Researcher: What is the target, and where is its site?

Modeller: It is a DUF3055 domain-containing protein from Halobacillus, possibly one domain of it. The site spans strands, neighbouring helices and loops.

Researcher: The target sequence is MTLRPLLEDVTQNTSTRFVSFTAGSHRFELALMKADYFQNQTMVINLPKNRQALLDHENINKIGHLEHMFQLSAMEAEELRNYLPDLL

The starting design, a 76-residue minibinder, is HRLSDFEFNVLFLVRLERIKARLAAAAGGGSREEEERRDAAADKLMSYVQDHVEEFQDAGIDDARSIDAFLRRFFS

Co-folded model of the target and the binder:
Amino acid sequence: MTLRPLLEDVTQNTSTRFVSFTAGSHRFELALMKADYFQNQTMVINLPKNRQALLDHENINKIGHLEHMFQLSAMEAEELRNYLPDLL
Amino acid sequence: HRLSDFEFNVLFLVRLERIKARLAAAAGGGSREEEERRDAAADKLMSYVQDHVEEFQDAGIDDARSIDAFLRRFFS
């Protein structure tokens, strides 16, 4: 059995911000990771639910995007949307 | 070697955003409604993918090349 060589192997510095907040009756615990690998977007991780999305200031406002990516109700997504612009 | 859920989701997300950008550029600023439909389909796809990582990897969709091939078919 032969191990395959790596097709790509890149190491990058990342900047990761951890935030926790309550909006309405919902608690959000997020990790926001920036790296050149993600270009101009931020990898946003909803830690308790293990859901992730690549977000930017444009796509957070696209209809249904936050709801689908994080499995949120419309109310939860609007609450998250209010915090994201200052965090991205 | 088998990817964790997180590694798979990160890889899939990166490939998905890149094909979305390429398809938007190829449309040359065309139909806003077509871009919105494509983005909605991509959202539903990624929501499904996050719940079915094992199934994708079992089917051989488990690296950048195979994910790109899958995405090209999905958006064709």
């Amino acid at each position: 059995m032969t191990l395959r060589p790596l097709l790509e192997d890149v190491t990058q510095n990342t900047s990761t911000r951890f935030v926790s907040f309550t909006a309405g009756s919902h608690r959000f615990e997020l990790a926001l990771m920036k790296a050149d690998y993600f270009q101009n977007q931020t990898m946003v991780i909803n830690l308790p639910k293990n859901r992730q999305a690549l977000l930017d200031h444009e796509n957070i406002n696209k209809i249904g995007h936050l709801e689908h990516m994080f499995q949120l109700s419309a109310m939860e997504a609007e609450e998250l949307r209010n915090y994201l612009p200052d965090l991205l | 070697h088998r990817l964790s859920d997180f590694e798979f989701n990160v890889l899939f997300l990166v490939r998905l955003e890149r094909i979305k950008a390429r398809l938007a550029a190829a449309a040359g600023g065309g139909s806003r409604e077509e871009e919105e439909r494509r983005d909605a389909a991509a959202d539903k796809l990624m929501s499904y993918v996050q719940d079915h990582v094992e199934e994708f990897q079992d089917a051989g969709i488990d690296d950048a090349r195979s994910i790109d091939a899958f995405l090209r078919r999905f958006f064709s």

How should I read the outcomes?

Modeller: All structures and outcomes here are computed predictions about the binding interface, not measurements. Swaps are always in the binder, and each candidate is compared with the working design, the best so far.

Researcher: Take N9H. In the binder's first helix, N9 rests against the target's Q52.

Modeller: It ranks better and becomes the working design. Histidine keeps that contact and adds a hydrogen bond to Q52, probably because its ring offers both a packing surface and polar nitrogens.

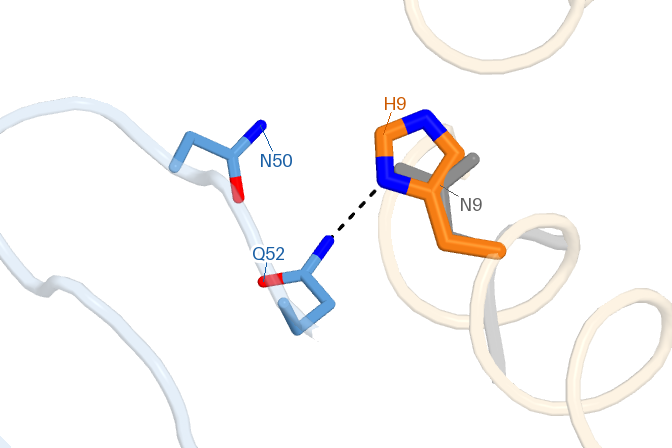
N9H beside target N50 and Q52, with the old side chain gray, the new one orange and target residues blue. Each close-up shows one of several predicted models, with close polar atoms joined by dashes; some don't hold up in repeat predictions, and the text doesn't count them.

Researcher: What about V14F+S47A+D51R? V14 contacts target Y37 and F38. In the second helix, S47 grazes target H68 and Q71, while D51 pairs with target R51 and hydrogen-bonds to Q71.

Modeller: That candidate ranks far worse, with no reliably predicted complex. Phenylalanine may crowd the aromatic patch, and arginine would face another positive charge, but the swaps cannot be judged separately.

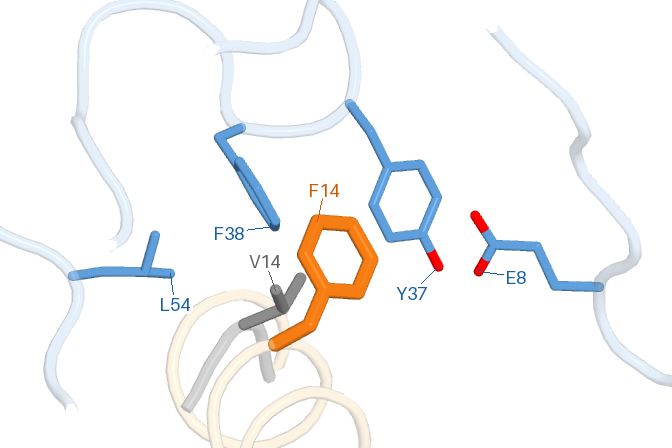
V14F with target E8, Y37, F38 and L54.

Researcher: And D43L? This second-helix aspartate hydrogen-bonds to target H65 and lies against H65 and H68.

Modeller: Far worse. Leucine touches both histidines and target M69 but cannot make the hydrogen bond. The binder's E35 also loses its salt bridge to target K62, and D51 its bond to Q71. Greasy contact seems a poor substitute for a polar anchor here.

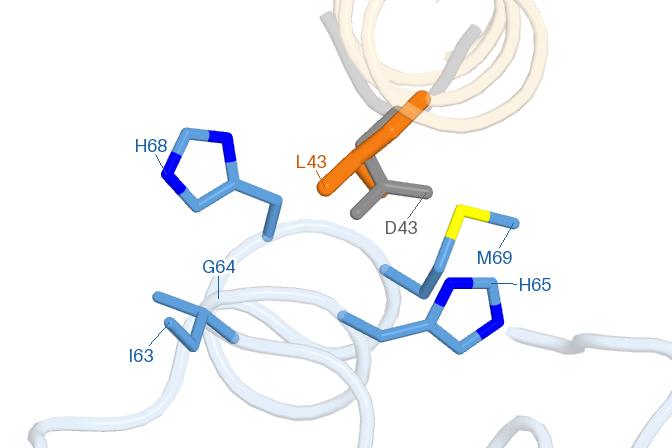
D43L with target I63, G64, H65, H68 and M69.

Researcher: How does F6L do? F6, in the first helix, covers target I45 and Q52.

Modeller: It ranks worse. Leucine only brushes Q52 and leaves I45, presumably lacking the ring's reach. A new hydrogen bond from binder Q50 to target R51 does not make up for it.

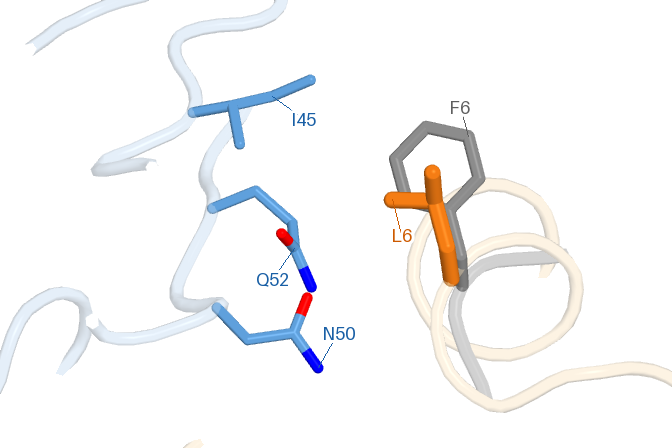
F6L with target I45, N50 and Q52.

Researcher: Consider L13M+R18V+D39E. In the first helix, L13 meets target M43, Q52, A53 and L54, and R18 bonds to the backbone of Y37. In the second, D39 pairs with target K62.

Modeller: The candidate ranks far worse, and its placement is uncertain. Valine's side chain cannot replace arginine's hydrogen bond, though either other swap could contribute.

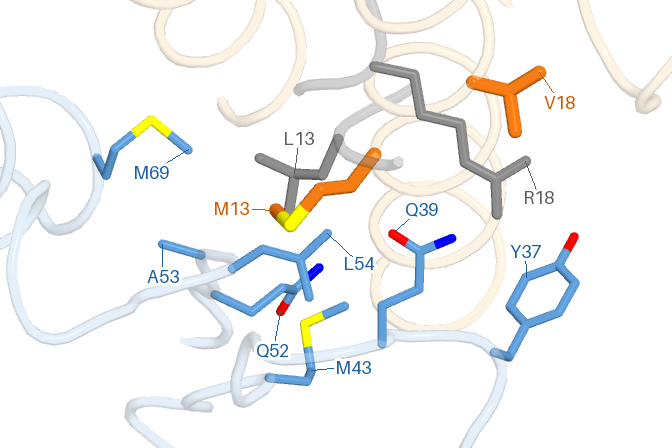
L13M+R18V with target Y37, Q39, M43, Q52, A53, L54 and M69.

Researcher: What does Q50Y do? The binder's Q50, in the second helix, hydrogen-bonds to the backbone of target M69.

Modeller: This ranks better and joins the working design. Tyrosine lies against target R51, Q52 and M69 and bonds to the backbone of Q52, so a broad ring with a polar tip seems to suit this spot. Binder S47 gains a bond to the backbone of target H68, while D51 loses its bond to Q71.

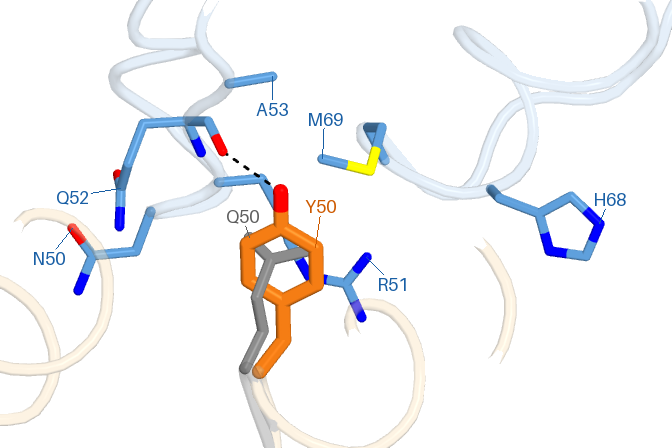
Q50Y with target N50, R51, Q52, A53, H68 and M69.

Researcher: And L13N, replacing the leucine against target M43, Q52, A53 and L54?

Modeller: It ranks about the same, so leucine stays. Asparagine gives up that packing and hydrogen-bonds to the backbone of target Q52, while binder H9 gains a bond to the backbone of N50. The gains and losses apparently balance.

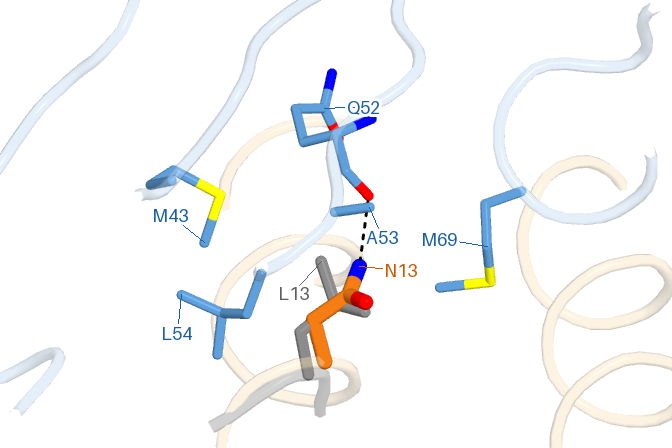
L13N with target M43, Q52, A53, L54 and M69.

Researcher: How about R18F? The arginine bonds to the backbone of target Y37.

Modeller: The ranking is far worse. Phenylalanine finds no lasting contact, and binder E17 loses its hydrogen bond to target Q41. This edge probably needs a long hydrogen-bond donor.

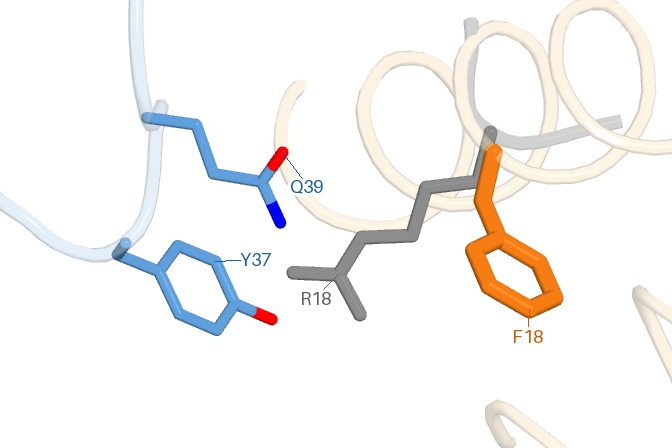
R18F with target Y37 and Q39.

Researcher: Take D5S+L13N+A64E. L13 has the same packing as before. Neither D5, in the first helix, nor A64, in the third, touches the target consistently.

Modeller: Together they rank better, and all enter the working design. S5 hydrogen-bonds to target N50, N13 bonds to the backbone of Q52, and E64 sits near the like-charged target E8. Binder S47 now rests on target H68 without its backbone bond. The serine's bond may help, but credit is unresolved, and L13N alone is neutral in the earlier design.

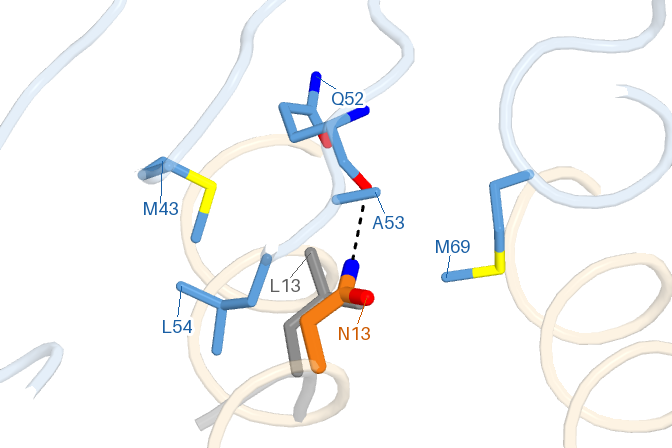
L13N with target M43, Q52, A53, L54 and M69.

Researcher: What about L11Y? This first-helix leucine only skims target Y37.

Modeller: It comes out worse. Tyrosine also only skims Y37, and binder E64 gains a hydrogen bond to that residue. The contacts don't explain the drop.

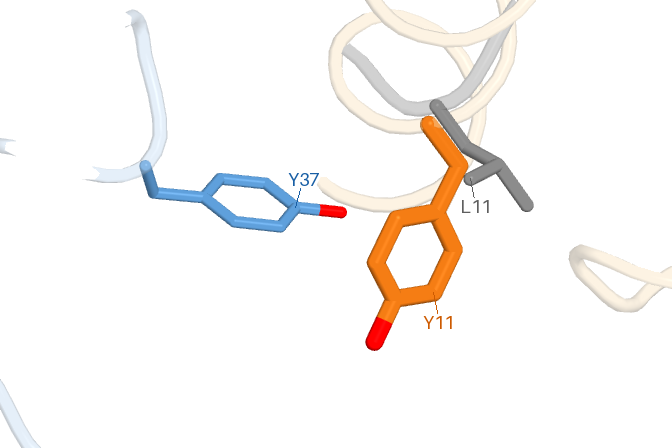
L11Y with target Y37.

Researcher: And D43S+Y50Q+E64A? D43 holds target H65 and touches H68, Y50 spans target R51, Q52 and M69, and E64 is near target E8.

Modeller: That ranks far worse, without a dependable binding arrangement. Removing the aspartate and the ring together plausibly undermines the second helix's hold, but this candidate isolates no swap.

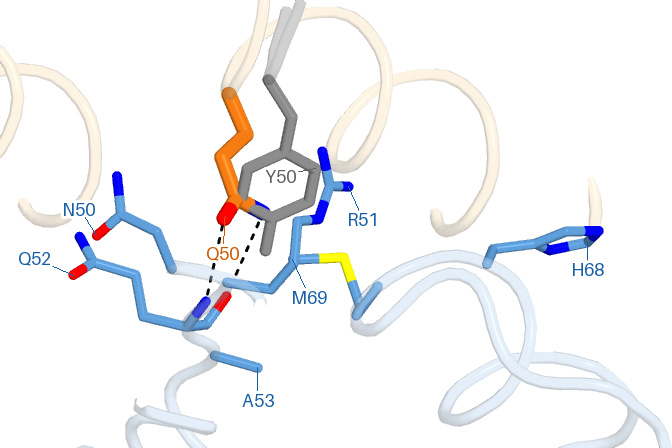
Y50Q with target N50, R51, Q52, A53, H68 and M69.

Researcher: Does H1E matter? H1, in the binder's opening loop, brushes target R4.

Modeller: The ranking is essentially unchanged, and the swap is not kept. Glutamate could pair with arginine but makes no stable contact, perhaps because the chain end is mobile.

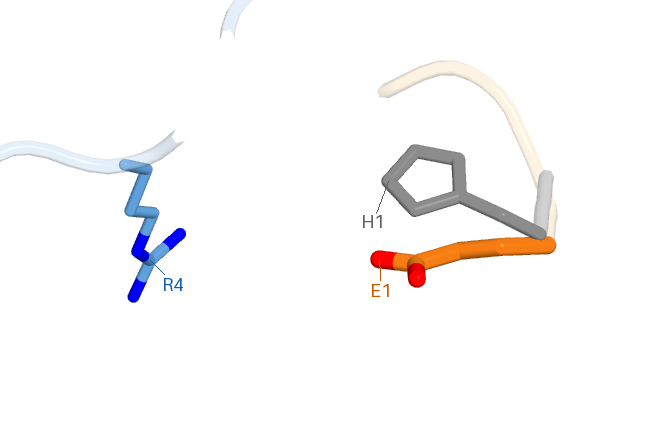
H1E with target R4.

Researcher: Consider H9Y+M46L+S47G. H9 bonds to target Q52, while in the second helix M46 touches target M69 and S47 touches H68.

Modeller: Far worse, and the prediction cannot place the binder with confidence. Tyrosine may be too large, leucine may fit differently, and glycine tends to loosen helices. Any of these could be responsible.

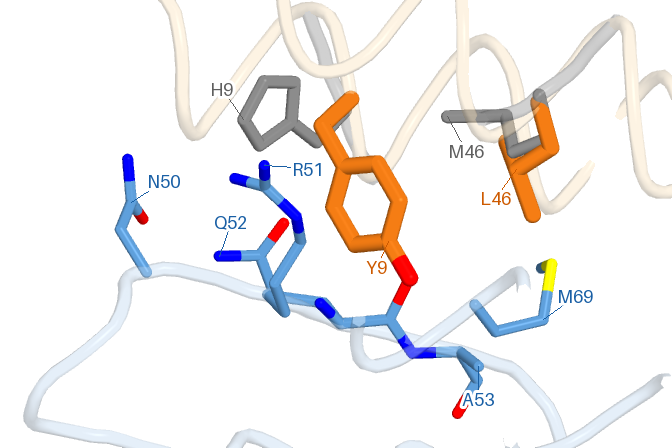
H9Y+M46L laid onto the earlier design's pose, with target N50, R51, Q52, A53 and M69.

Researcher: What about Y50Q alone? The tyrosine contacts target R51, Q52 and M69 and bonds to the Q52 backbone.

Modeller: It ranks far worse, with no trustworthy pose. The starting design has glutamine here and still forms an interface, so context seems to matter. With the packing from binder L13 gone, the design may depend more on the ring.

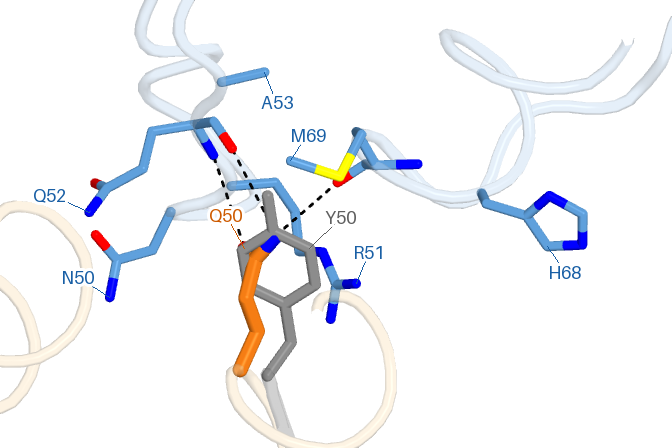
Y50Q with target N50, R51, Q52, A53, H68 and M69.

Researcher: And V14E? This first-helix valine nestles among target Y37, F38 and L54.

Modeller: This candidate ranks far worse and has no well-defined complex. Burying a charge among those largely nonpolar side chains is likely costly.

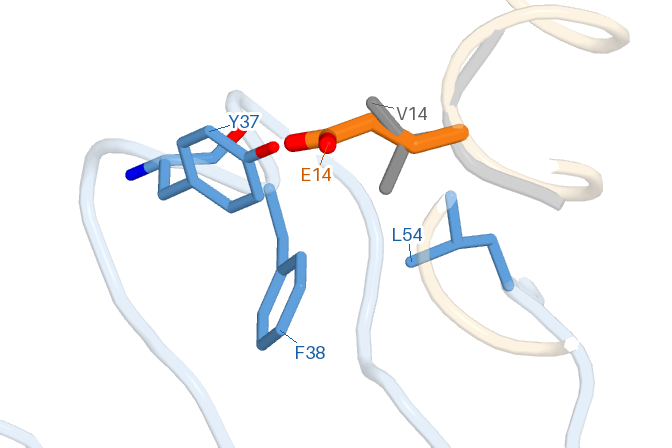
V14E laid onto the earlier design's pose, with target Y37, F38 and L54.

Researcher: How does F6Q fare, replacing the ring over target I45 and Q52?

Modeller: It ranks worse. Glutamine touches and hydrogen-bonds to target N50 instead. Like leucine, it leaves I45, which suggests that the ring's coverage is what counts.

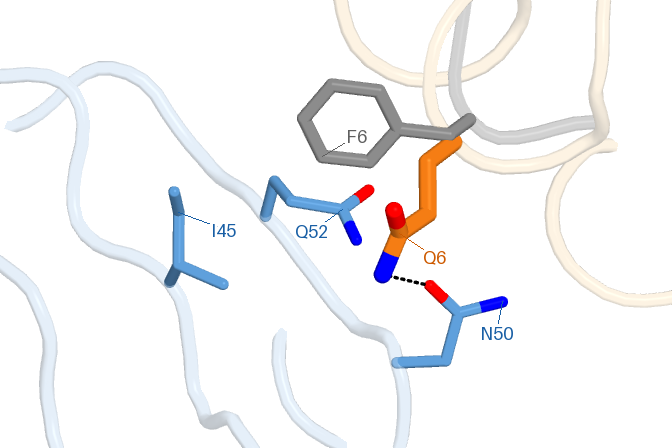
F6Q with target I45, N50 and Q52.

Researcher: What about E64T? The glutamate sits close to the target's negatively charged E8.

Modeller: Worse is how it ranks. Threonine removes the like-charge pairing and makes no regular target contact, so the interface doesn't account for this. Its lower helix propensity could play a part.

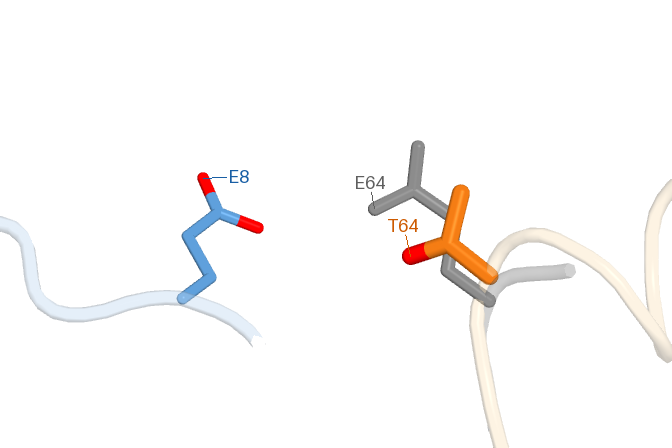
E64T with target E8.

Researcher: And K44R? This second-helix lysine grazes target H68.

Modeller: It ranks level with the working design, which keeps lysine. Arginine makes the same glancing contact with the same charge, so little seems to change.

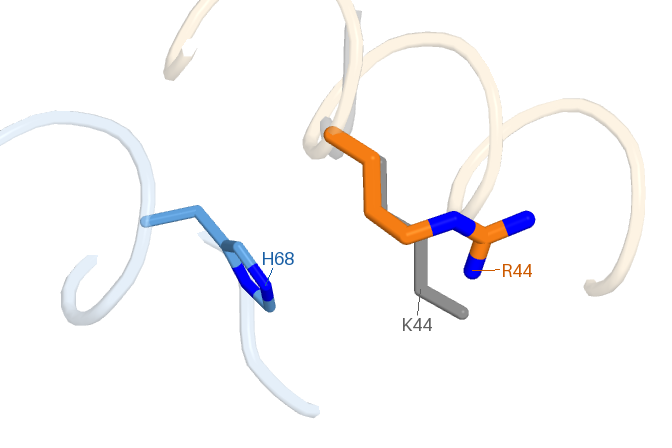
K44R with target H68.

Researcher: What does Y50R do, replacing the ring against target R51, Q52 and M69?

Modeller: The candidate ranks far worse, and its pose is unreliable. As with glutamine, losing the ring is the likely cost, and arginine would also bring positive charge near target R51.

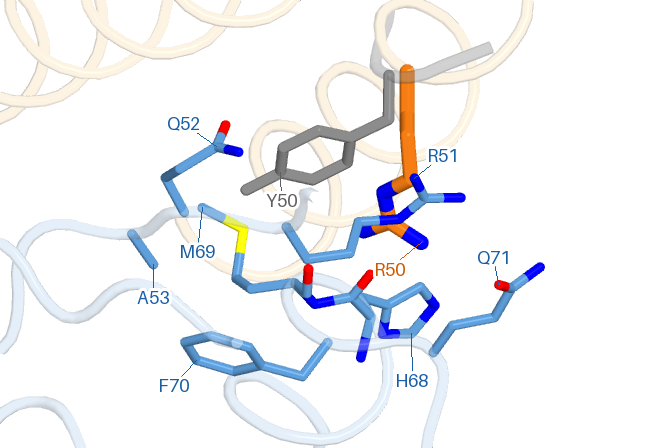
Y50R laid onto the earlier design's pose, with target R51, Q52, A53, H68, M69, F70 and Q71.

Researcher: Which design is best overall?

Modeller: The one carrying D5S+H9 in place of N9, along with L13N+Q50Y+A64E. It ranks far better than the start and has a confidently predicted interface.

Its sequence is HRLSSFEFHVLFNVRLERIKARLAAAAGGGSREEEERRDAAADKLMSYVYDHVEEFQDAGIDDERSIDAFLRRFFS

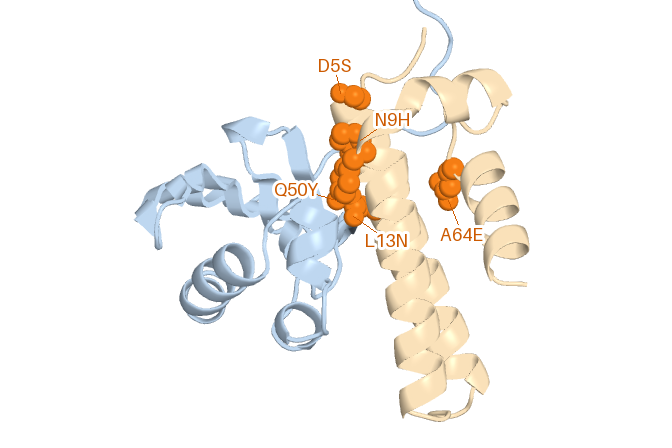
The final complex, with the target pale blue, the binder pale orange and side chains that differ from the start as orange spheres.

Researcher: So what does this target want from a binder?

Modeller: The predictions favor two helices that combine nonpolar packing with well-placed polar groups. On the binder's first helix, they favor an aromatic ring at 6 over target I45, histidine at 9 bonding to Q52, and a compact nonpolar residue at 14 against Y37, F38 and L54. Position 18 suits a long donor that reaches the target's Y37 backbone, while 13 accepts leucine or asparagine. Binder S5, V10 and E17 meet target N50, M43 and Q41 respectively, though none is tested alone.

On the second helix, they favor tyrosine at 50 across target R51, Q52 and M69, and aspartate at 43 bonding to H65. Binder E35 and D39 pair with target K62, and binder D51 with target R51, although their individual worth is unknown. In the third helix, glutamate at 64 is preferred to threonine for unclear reasons.

The predictions argue against giving up the rings at 6 and 50, putting charge at 14, replacing the polar groups at 18 and 43 with greasy ones, or adding tyrosine at 11. An extra hydrogen bond does not guarantee a better ranking, especially when it costs nonpolar coverage.